Researcher: The target is a cupin 2 conserved barrel domain protein from Bacillales, possibly just one domain of it, and the binder is a nanobody.

Target sequence: MAFYTIDSLPKRETAPGRLNPVLQGQYMTAVTMRPTPAAKVPVHSHAEETIGVVIEGYVDLEIDGEAKRVSKGEFYHIPPGTPHSANGGEGLVVEFFGPPRADLTQS

Starting nanobody: QVQLQESGGGLVQAGGSLRLSCAASEHISSRYDMGWFRQAPGKEREFVAAIFWGTDSTYYADSVKGRFTISRDNAKRTQYLQMSSLKPEDTAVYYCAAVREGISVTVADEYDYWGQGTQVTVSS

Predicted complex (target, then binder):
Amino acid sequence: MAFYTIDSLPKRETAPGRLNPVLQGQYMTAVTMRPTPAAKVPVHSHAEETIGVVIEGYVDLEIDGEAKRVSKGEFYHIPPGTPHSANGGEGLVVEFFGPPRADLTQS
Amino acid sequence: QVQLQESGGGLVQAGGSLRLSCAASEHISSRYDMGWFRQAPGKEREFVAAIFWGTDSTYYADSVKGRFTISRDNAKRTQYLQMSSLKPEDTAVYYCAAVREGISVTVADEYDYWGQGTQVTVSS
């Protein structure tokens, strides 16, 4: 099947107790997320390259020391191994990872 | 406007069973996961179990895995917590609650709707 809605995507555990819709491709993984104002993600890094886009609302990000509120229609890019954190948000965000997030394949 | 109402609490002997119910006063218009928390005297409210919207997937705190089972009946807008092999340590006020889908079910501060609580007391 080549066409999907968020509602048709399988949900995978992306953090303890959190299920998010995931589209797993051969070379990349797309994850849909709903940030909240209270949700914080401490500074971390990972090998996967990330490209994100805000579909609704915003997310407050710090990438390689640069902080910005990323709003609807705006993209962000996190190169492999780049330190980043999140300090809340609201709405809907889609993040694309390459190589694929093997931890988000079904079991 | 949405109200959650727990029932089924009470006094039970250690090793016994009890089923809690949580009924919603009306359909929640957004997609919500349903959870249970408990609070013992002198302790912080802790996560017990959750059932995810749109699936049969469930998530349990380690302390209750294998002993508690969460389920739901969407037609009745009711979820259930079946508690078995109860221990004195399970004594607490049990709260049902609702959180928007896609948010961690284990974080109490993220929950939008809460019930009033029902007391469960497990005697030795």
């Amino acid at each position: 099947m080549a066409f999907y809605t968020i509602d048709s995507l399988p949900k995978r555990e992306t953090a303890p107790g959190r299920l998010n819709p995931v589209l797993q491709g051969q070379y990349m993984t797309a994850v849909t997320m709903r940030p909240t104002p209270a949700a914080k993600v401490p500074v971390h890094s990972h090998a996967e390259e990330t490209i994100g886009v805000v579909i609704e609302g915003y997310v407050d990000l710090e990438i390689d020391g640069e902080a910005k509120r990323v709003s609807k229609g705006e993209f962000y890019h996190i190169p492999p191994g780049t330190p980043h954190s999140a300090n809340g948000g609201e709405g809907l965000v889609v993040e694309f990872f390459g190589p694929p997030r093997a931890d988000l394949t079904q079991s | 406007q949405v109200q959650l109402q727990e029932s089924g609490g009470g006094l039970v002997q250690a090793g016994g069973s009890l089923r809690l119910s949580c009924a919603a006063s009306e359909h929640i218009s957004s997609r919500y996961d349903m959870g249970w928390f408990r609070q013992a005297p002198g302790k912080e409210r802790e996560f017990v179990a959750a059932i995810f919207w749109g699936t049969d997937s469930t998530y349990y705190a380690d302390s209750v895995k294998g002993r508690f089972t969460i389920s739901r009946d969407n037609a009745k807008r009711t979820q259930y917590l079946q508690m078995s092999s109860l221990k004195p340590e399970d004594t607490a006020v049990y709260y049902c609650a609702a959180v928007r889908e896609g948010i961690s079910v284990t974080v109490a501060d993220e929950y939008d709707y809460w019930g009033q609580g029902t007391q469960v007391t497990v005697s030795s």

With each chain numbered sequentially, rather than by an antibody scheme, where is the site?

Modeller: It spans the target's helical Asp7, strand residues Lys11 and Leu19, and loop residues Pro16, Gly17 and Thr36. All structures and outcomes here are computed, with no measured affinity behind them. Each mutant is compared with the template, the best design so far.

Researcher: On the binder, CDR1's Arg31 forms a salt bridge with target Asp7, CDR2's Phe52 rests on Gly17 and Leu19, and CDR3's Ser104 hydrogen-bonds to the Pro16 backbone. What about Arg31Pro, Phe52Thr and Ser104Gly?

Modeller: Predicted binding is far weaker, with no reliable pose. Losing a charge, a ring and a hydroxyl together probably removes too much.

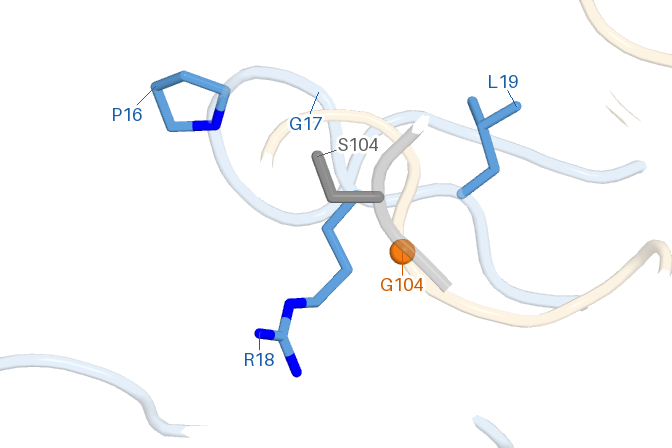
Ser104Gly beside target Pro16 to Leu19, with old side chains gray, new ones orange and target residues blue. In every panel, a dashed line is a polar contact in that particular model; only those that persist from model to model count as bonds in the text.

Researcher: And Arg100Pro, Gly102Asn and Ile103Tyr in CDR3? Arg100 has no lasting contact, Gly102 makes a backbone hydrogen bond to target Asn20, and Ile103 leans on Thr36.

Modeller: This mutant scores far below the template and finds no convincing placement. Proline or the added bulk may distort the loop.

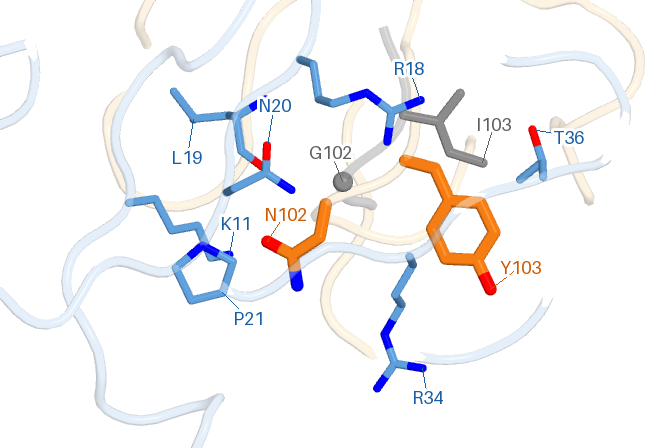
Gly102Asn and Ile103Tyr near target Asn20, Arg34 and Thr36.

Researcher: What of Gly54Phe, Ile103Gly and Val107Ile? Of the old residues, only Ile103 touches the target steadily, at Thr36.

Modeller: The modelled interaction gets much stronger, making this the template. Phe54 lies against target Asp7 and Lys11, while Gly103 and Ile107 only graze the surface. Binder Tyr59 gains a hydrogen bond to Glu13 and Arg100 reaches Thr36, though Trp53 loses its backbone bond to Lys11. The ring may add buried surface while glycine lets CDR3 settle, but no swap can be credited alone.

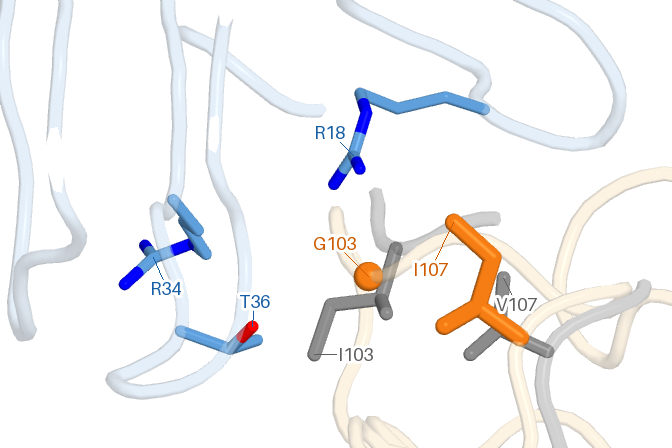
Ile103Gly and Val107Ile near target Arg18, Arg34 and Thr36.

Researcher: Binder Tyr59 now sits on target Glu13 and Gly17, hydrogen-bonding to the former. Tyr59Gln?

Modeller: That is predicted to be very damaging, leaving the pose uncertain. Glutamine can hydrogen-bond too, so the ring's reach and flat face probably matter.

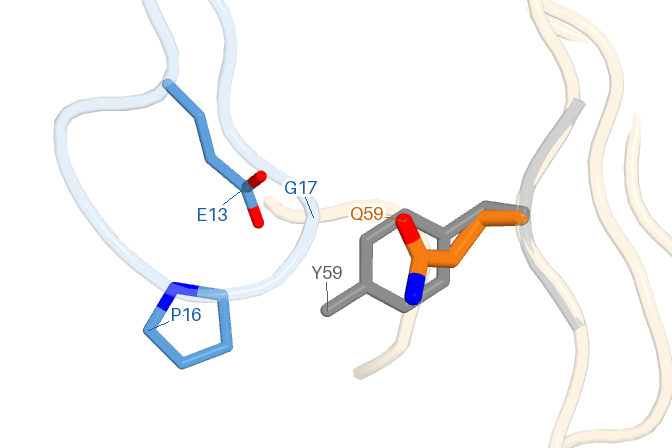
Tyr59Gln, superimposed near target Glu13, Pro16 and Gly17.

Researcher: Consider Gly103Arg, Ser104Ala and Glu110Ser. Gly103 makes glancing contacts, and Ser104 engages target Pro16 and Arg18. Glu110 pairs with Arg18, hydrogen-bonds to Thr36 and rests on Ala38 and Ala39.

Modeller: It underperforms badly in silico, and the binder shifts position. Arg103 brushes target Val43 and His44, Ala104 meets Pro42, and Ser110 holds nothing. The original polar anchors seem to be lost.

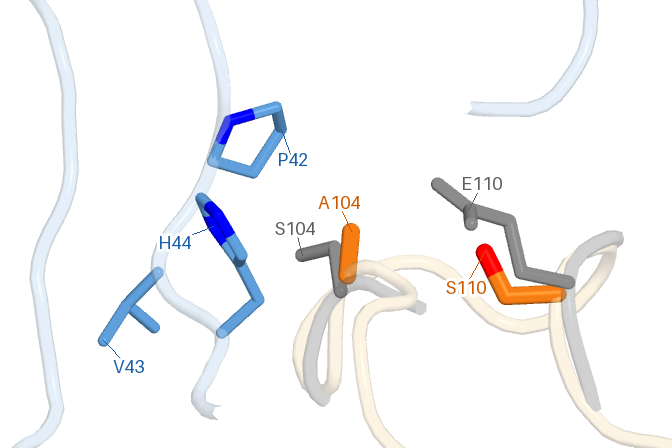
Ser104Ala and Glu110Ser, overlaid near target Pro42, Val43 and His44.

Researcher: And Glu110Ser alone, replacing that partner of target Arg18 and Thr36?

Modeller: Predicted binding is again far weaker. The pose changes and Ser110 has no stable contact, so this swap suffices to upset the interface. Serine presumably lacks the necessary length and charge.

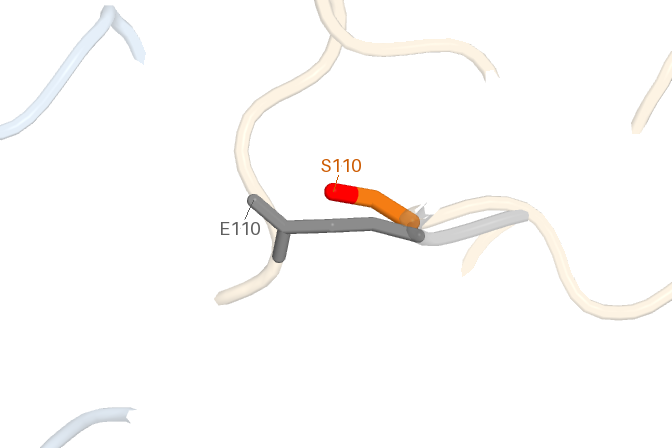
An overlay of Glu110Ser, with no target residue close enough to draw.

Researcher: How about Arg100Lys, Glu101Gln and Val105Leu? Arg100 forms a salt bridge with target Glu90, Glu101 forms one with Lys11, and Val105 bonds backbone to backbone with Gly17.

Modeller: The mutant scores far below the template, without a dependable pose. These swaps look conservative, but glutamine forfeits a charge, and lysine and leucine may fit differently.

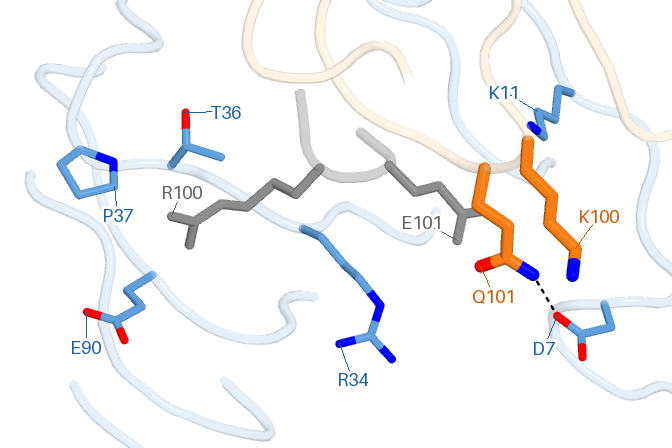
Glu101Gln and Arg100Lys near target Lys11, Thr36 and Glu90.

Researcher: Take Thr55Gln, Glu101Tyr and Gly102Tyr. Thr55 skims target Lys11 and Leu19, Glu101 pairs with Lys11, and Gly102 now makes its backbone bond to Arg18.

Modeller: The modelled interaction gets much weaker, and no clear pose emerges. The lost salt bridge or crowding by two rings could be responsible.

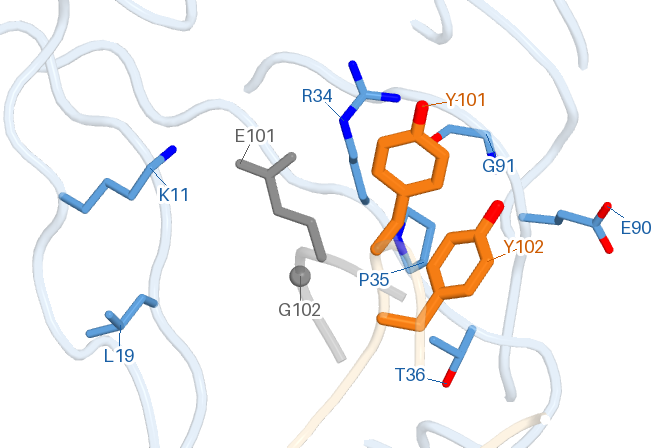
Gly102Tyr and Glu101Tyr, superimposed near target Lys11, Leu19 and Arg34.

Researcher: Phe52Leu, Ser104Thr and Asp109Glu? Phe52 covers target Leu19, Ser104 bonds to Pro16, and Asp109 just reaches Ala38.

Modeller: Together they are predicted to be highly damaging, with the placement unresolved. Leucine may cover Leu19 poorly, or threonine's methyl may crowd the target loop.

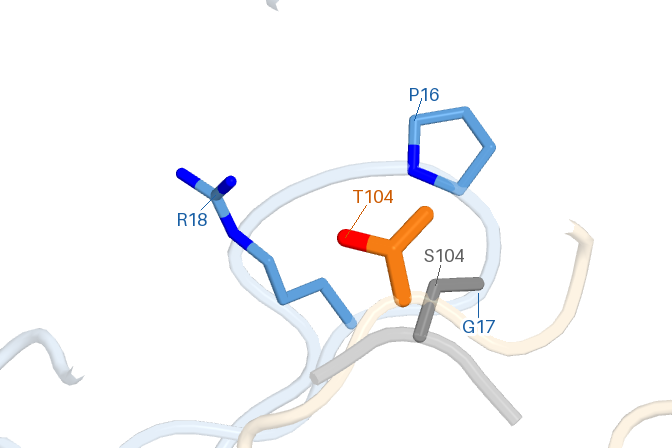
Ser104Thr beside target Pro16, Gly17 and Arg18.

Researcher: What happens with Arg31Ala, Ser57Lys and Arg100Ile? The arginines pair with target Asp7 and Glu90 respectively, and Ser57 grazes Leu19.

Modeller: Predicted binding falls steeply, and no pose is trustworthy. Removing two salt bridges is a plausible cause.

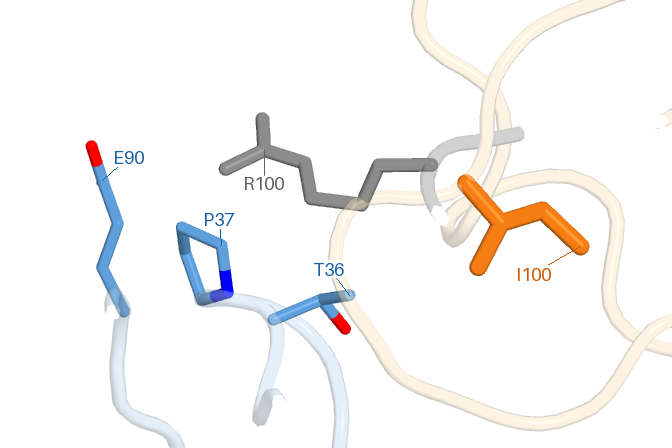
Arg100Ile, superimposed near target Thr36, Pro37 and Glu90.

Researcher: And Phe52Tyr, Phe54Trp and Arg100Ile? The old residues meet target Leu19, Asp7 with Lys11, and Thr36 with Glu90, in that order.

Modeller: This scores below the template. Tyr52 adds a hydrogen bond to the Gly17 backbone and Trp54 keeps the old ring's partners, but Ile100 hardly reaches Thr36. Losing the Glu90 salt bridge may outweigh any gain.

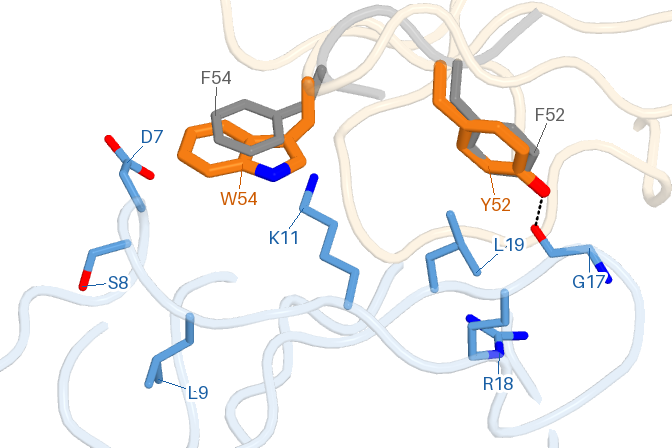
Phe54Trp and Phe52Tyr near target Asp7, Lys11, Gly17 and Leu19.

Researcher: Ser104Leu by itself, where serine bonds to target Pro16 and nestles against Arg18?

Modeller: It underperforms severely in silico, with no settled pose. The spot probably needs a small hydrogen-bond donor, which leucine's side chain is not.

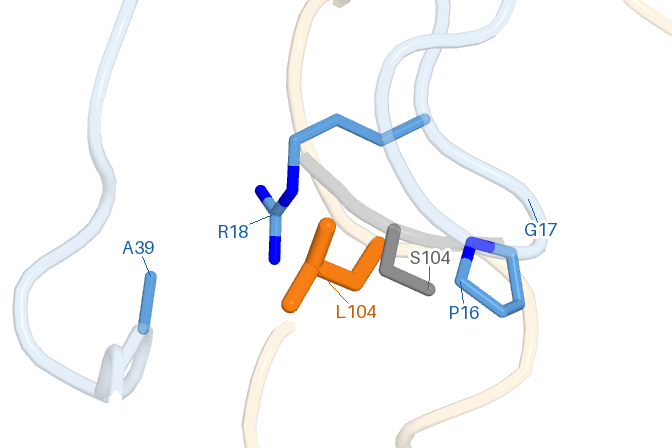
Ser104Leu, superimposed near target Pro16, Gly17 and Arg18.

Researcher: How do Phe54Ser, Thr58Lys and Val105Ile fare? Phe54 lies on target Asp7 and Lys11, Thr58 has no regular partner, and Val105 sits on Gly17.

Modeller: The modelled interaction gets far weaker, and the pose is doubtful. Serine gives up the ring's packing, though the other swaps may contribute.

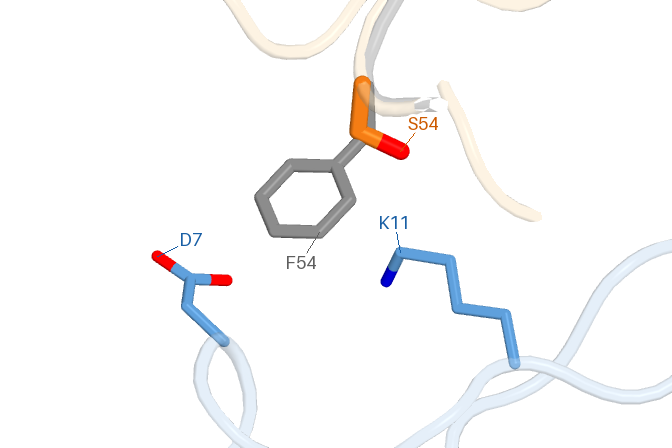
Phe54Ser, superimposed near target Asp7 and Lys11.

Researcher: What about Phe52Tyr, Arg100Thr and Val105Leu, at the contacts with target Leu19, Glu90 and Gly17 respectively?

Modeller: Predicted binding is much weaker, with no credible pose. Threonine cannot form the salt bridge, and leucine may fit poorly against Gly17.

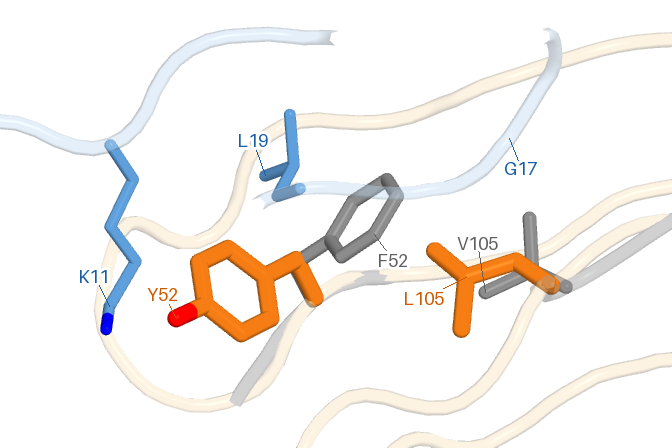
Phe52Tyr and Val105Leu, superimposed near target Lys11, Gly17 and Leu19.

Researcher: Binder Thr55 only brushes target Lys11 and Leu19. Thr55Lys?

Modeller: It scores far below the template. The binder moves, leaving Lys55 faintly touching target Pro80. Repulsion from Lys11 in the original pose is a possible reason.

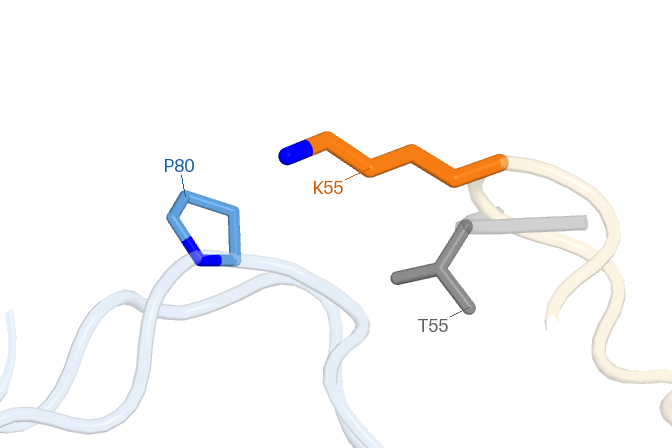
Thr55Lys, overlaid near target Pro80.

Researcher: And Phe52Tyr alone, where the ring rests on target Leu19?

Modeller: That is predicted to be advantageous, and it becomes the template. Tyr52 keeps the Leu19 contact and hydrogen-bonds to the Gly17 backbone, probably through its added hydroxyl. This suggests its companion swaps caused the earlier losses.

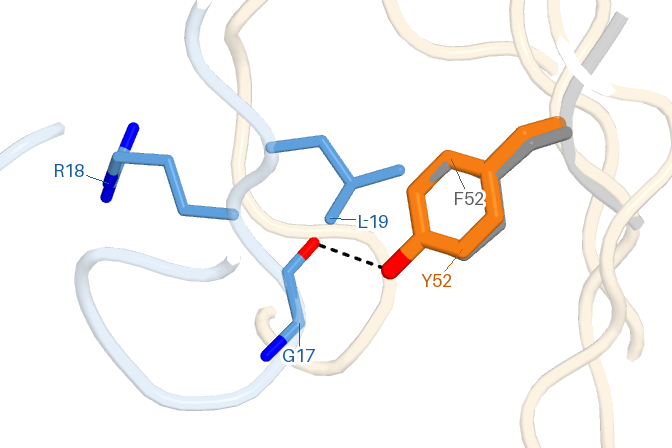
Phe52Tyr beside target Gly17, Arg18 and Leu19.

Researcher: Gly103 lightly touches target Gly17, Arg18, Arg34 and Thr36. What does Gly103Pro do?

Modeller: The modelled interaction gets much weaker, and no firm pose appears. Proline may forbid the backbone shape this loop needs.

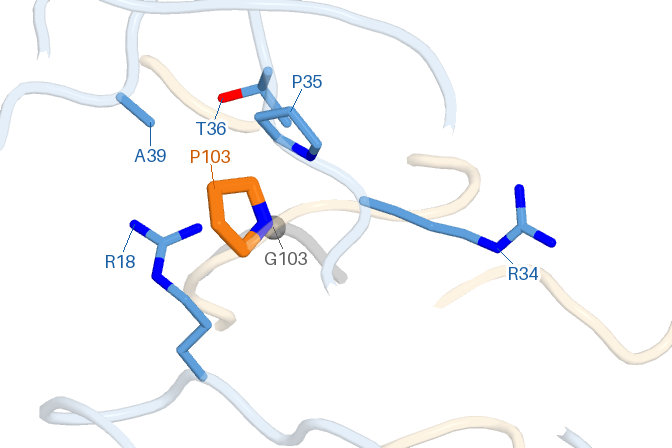
Gly103Pro, superimposed near target Arg18, Arg34 and Thr36.

Researcher: And Gly102Trp, at the backbone bond to target Arg18?

Modeller: It underperforms by a wide margin in silico. Trp102 keeps that bond and contacts target Ile6, Pro21, Thr32, Arg34 and Leu92. However, binder Phe54 leaves Asp7, Tyr59 loses its Glu13 bond, and Arg100 moves from Thr36 to the like-charged Arg34. Fitting the ring seems to displace more useful contacts.

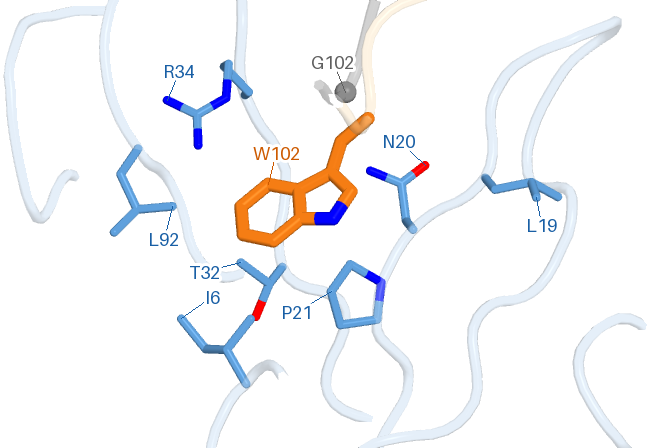
Gly102Trp among target Ile6, Pro21, Thr32, Arg34 and Leu92.

Researcher: Which design is best overall?

Modeller: The one carrying Phe52Tyr, Gly54Phe, Ile103Gly and Val107Ile. Its predicted binding is far stronger than the starting design's, with a confidently modelled interface.

Final sequence: QVQLQESGGGLVQAGGSLRLSCAASEHISSRYDMGWFRQAPGKEREFVAAIYWFTDSTYYADSVKGRFTISRDNAKRTQYLQMSSLKPEDTAVYYCAAVREGGSVTIADEYDYWGQGTQVTVSS

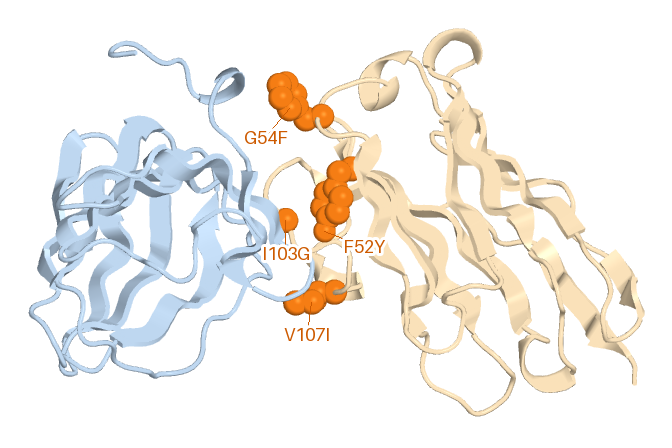
The whole final complex, target pale blue and binder pale orange, with side chains that differ from the start as orange spheres.

Researcher: So what does this target want from a binder?

Modeller: The predictions favor CDR2 aromatics: Tyr52 on target Gly17 and Leu19, Phe54 on Asp7 and Lys11, and Tyr59 at Glu13. They also favor complementary charges, with binder Arg31, Arg100, Glu101 and Glu110 facing target Asp7, Glu90, Lys11 and Arg18 respectively. CDR3 does best with compact residues along the target's Pro16 to Arg18 stretch: glycines at 102 and 103, Ser104 and Val105.

Single swaps support Tyr52, Tyr59, Gly102, Ser104 and Glu110 most directly, while the case for Phe54, Val105 and the other charges rests on contacts and combined swaps. The predictions argue against bulk at binder positions 102 and 104, proline at 103, lysine at 55, and trading away the Tyr59 ring or the Glu110 carboxylate.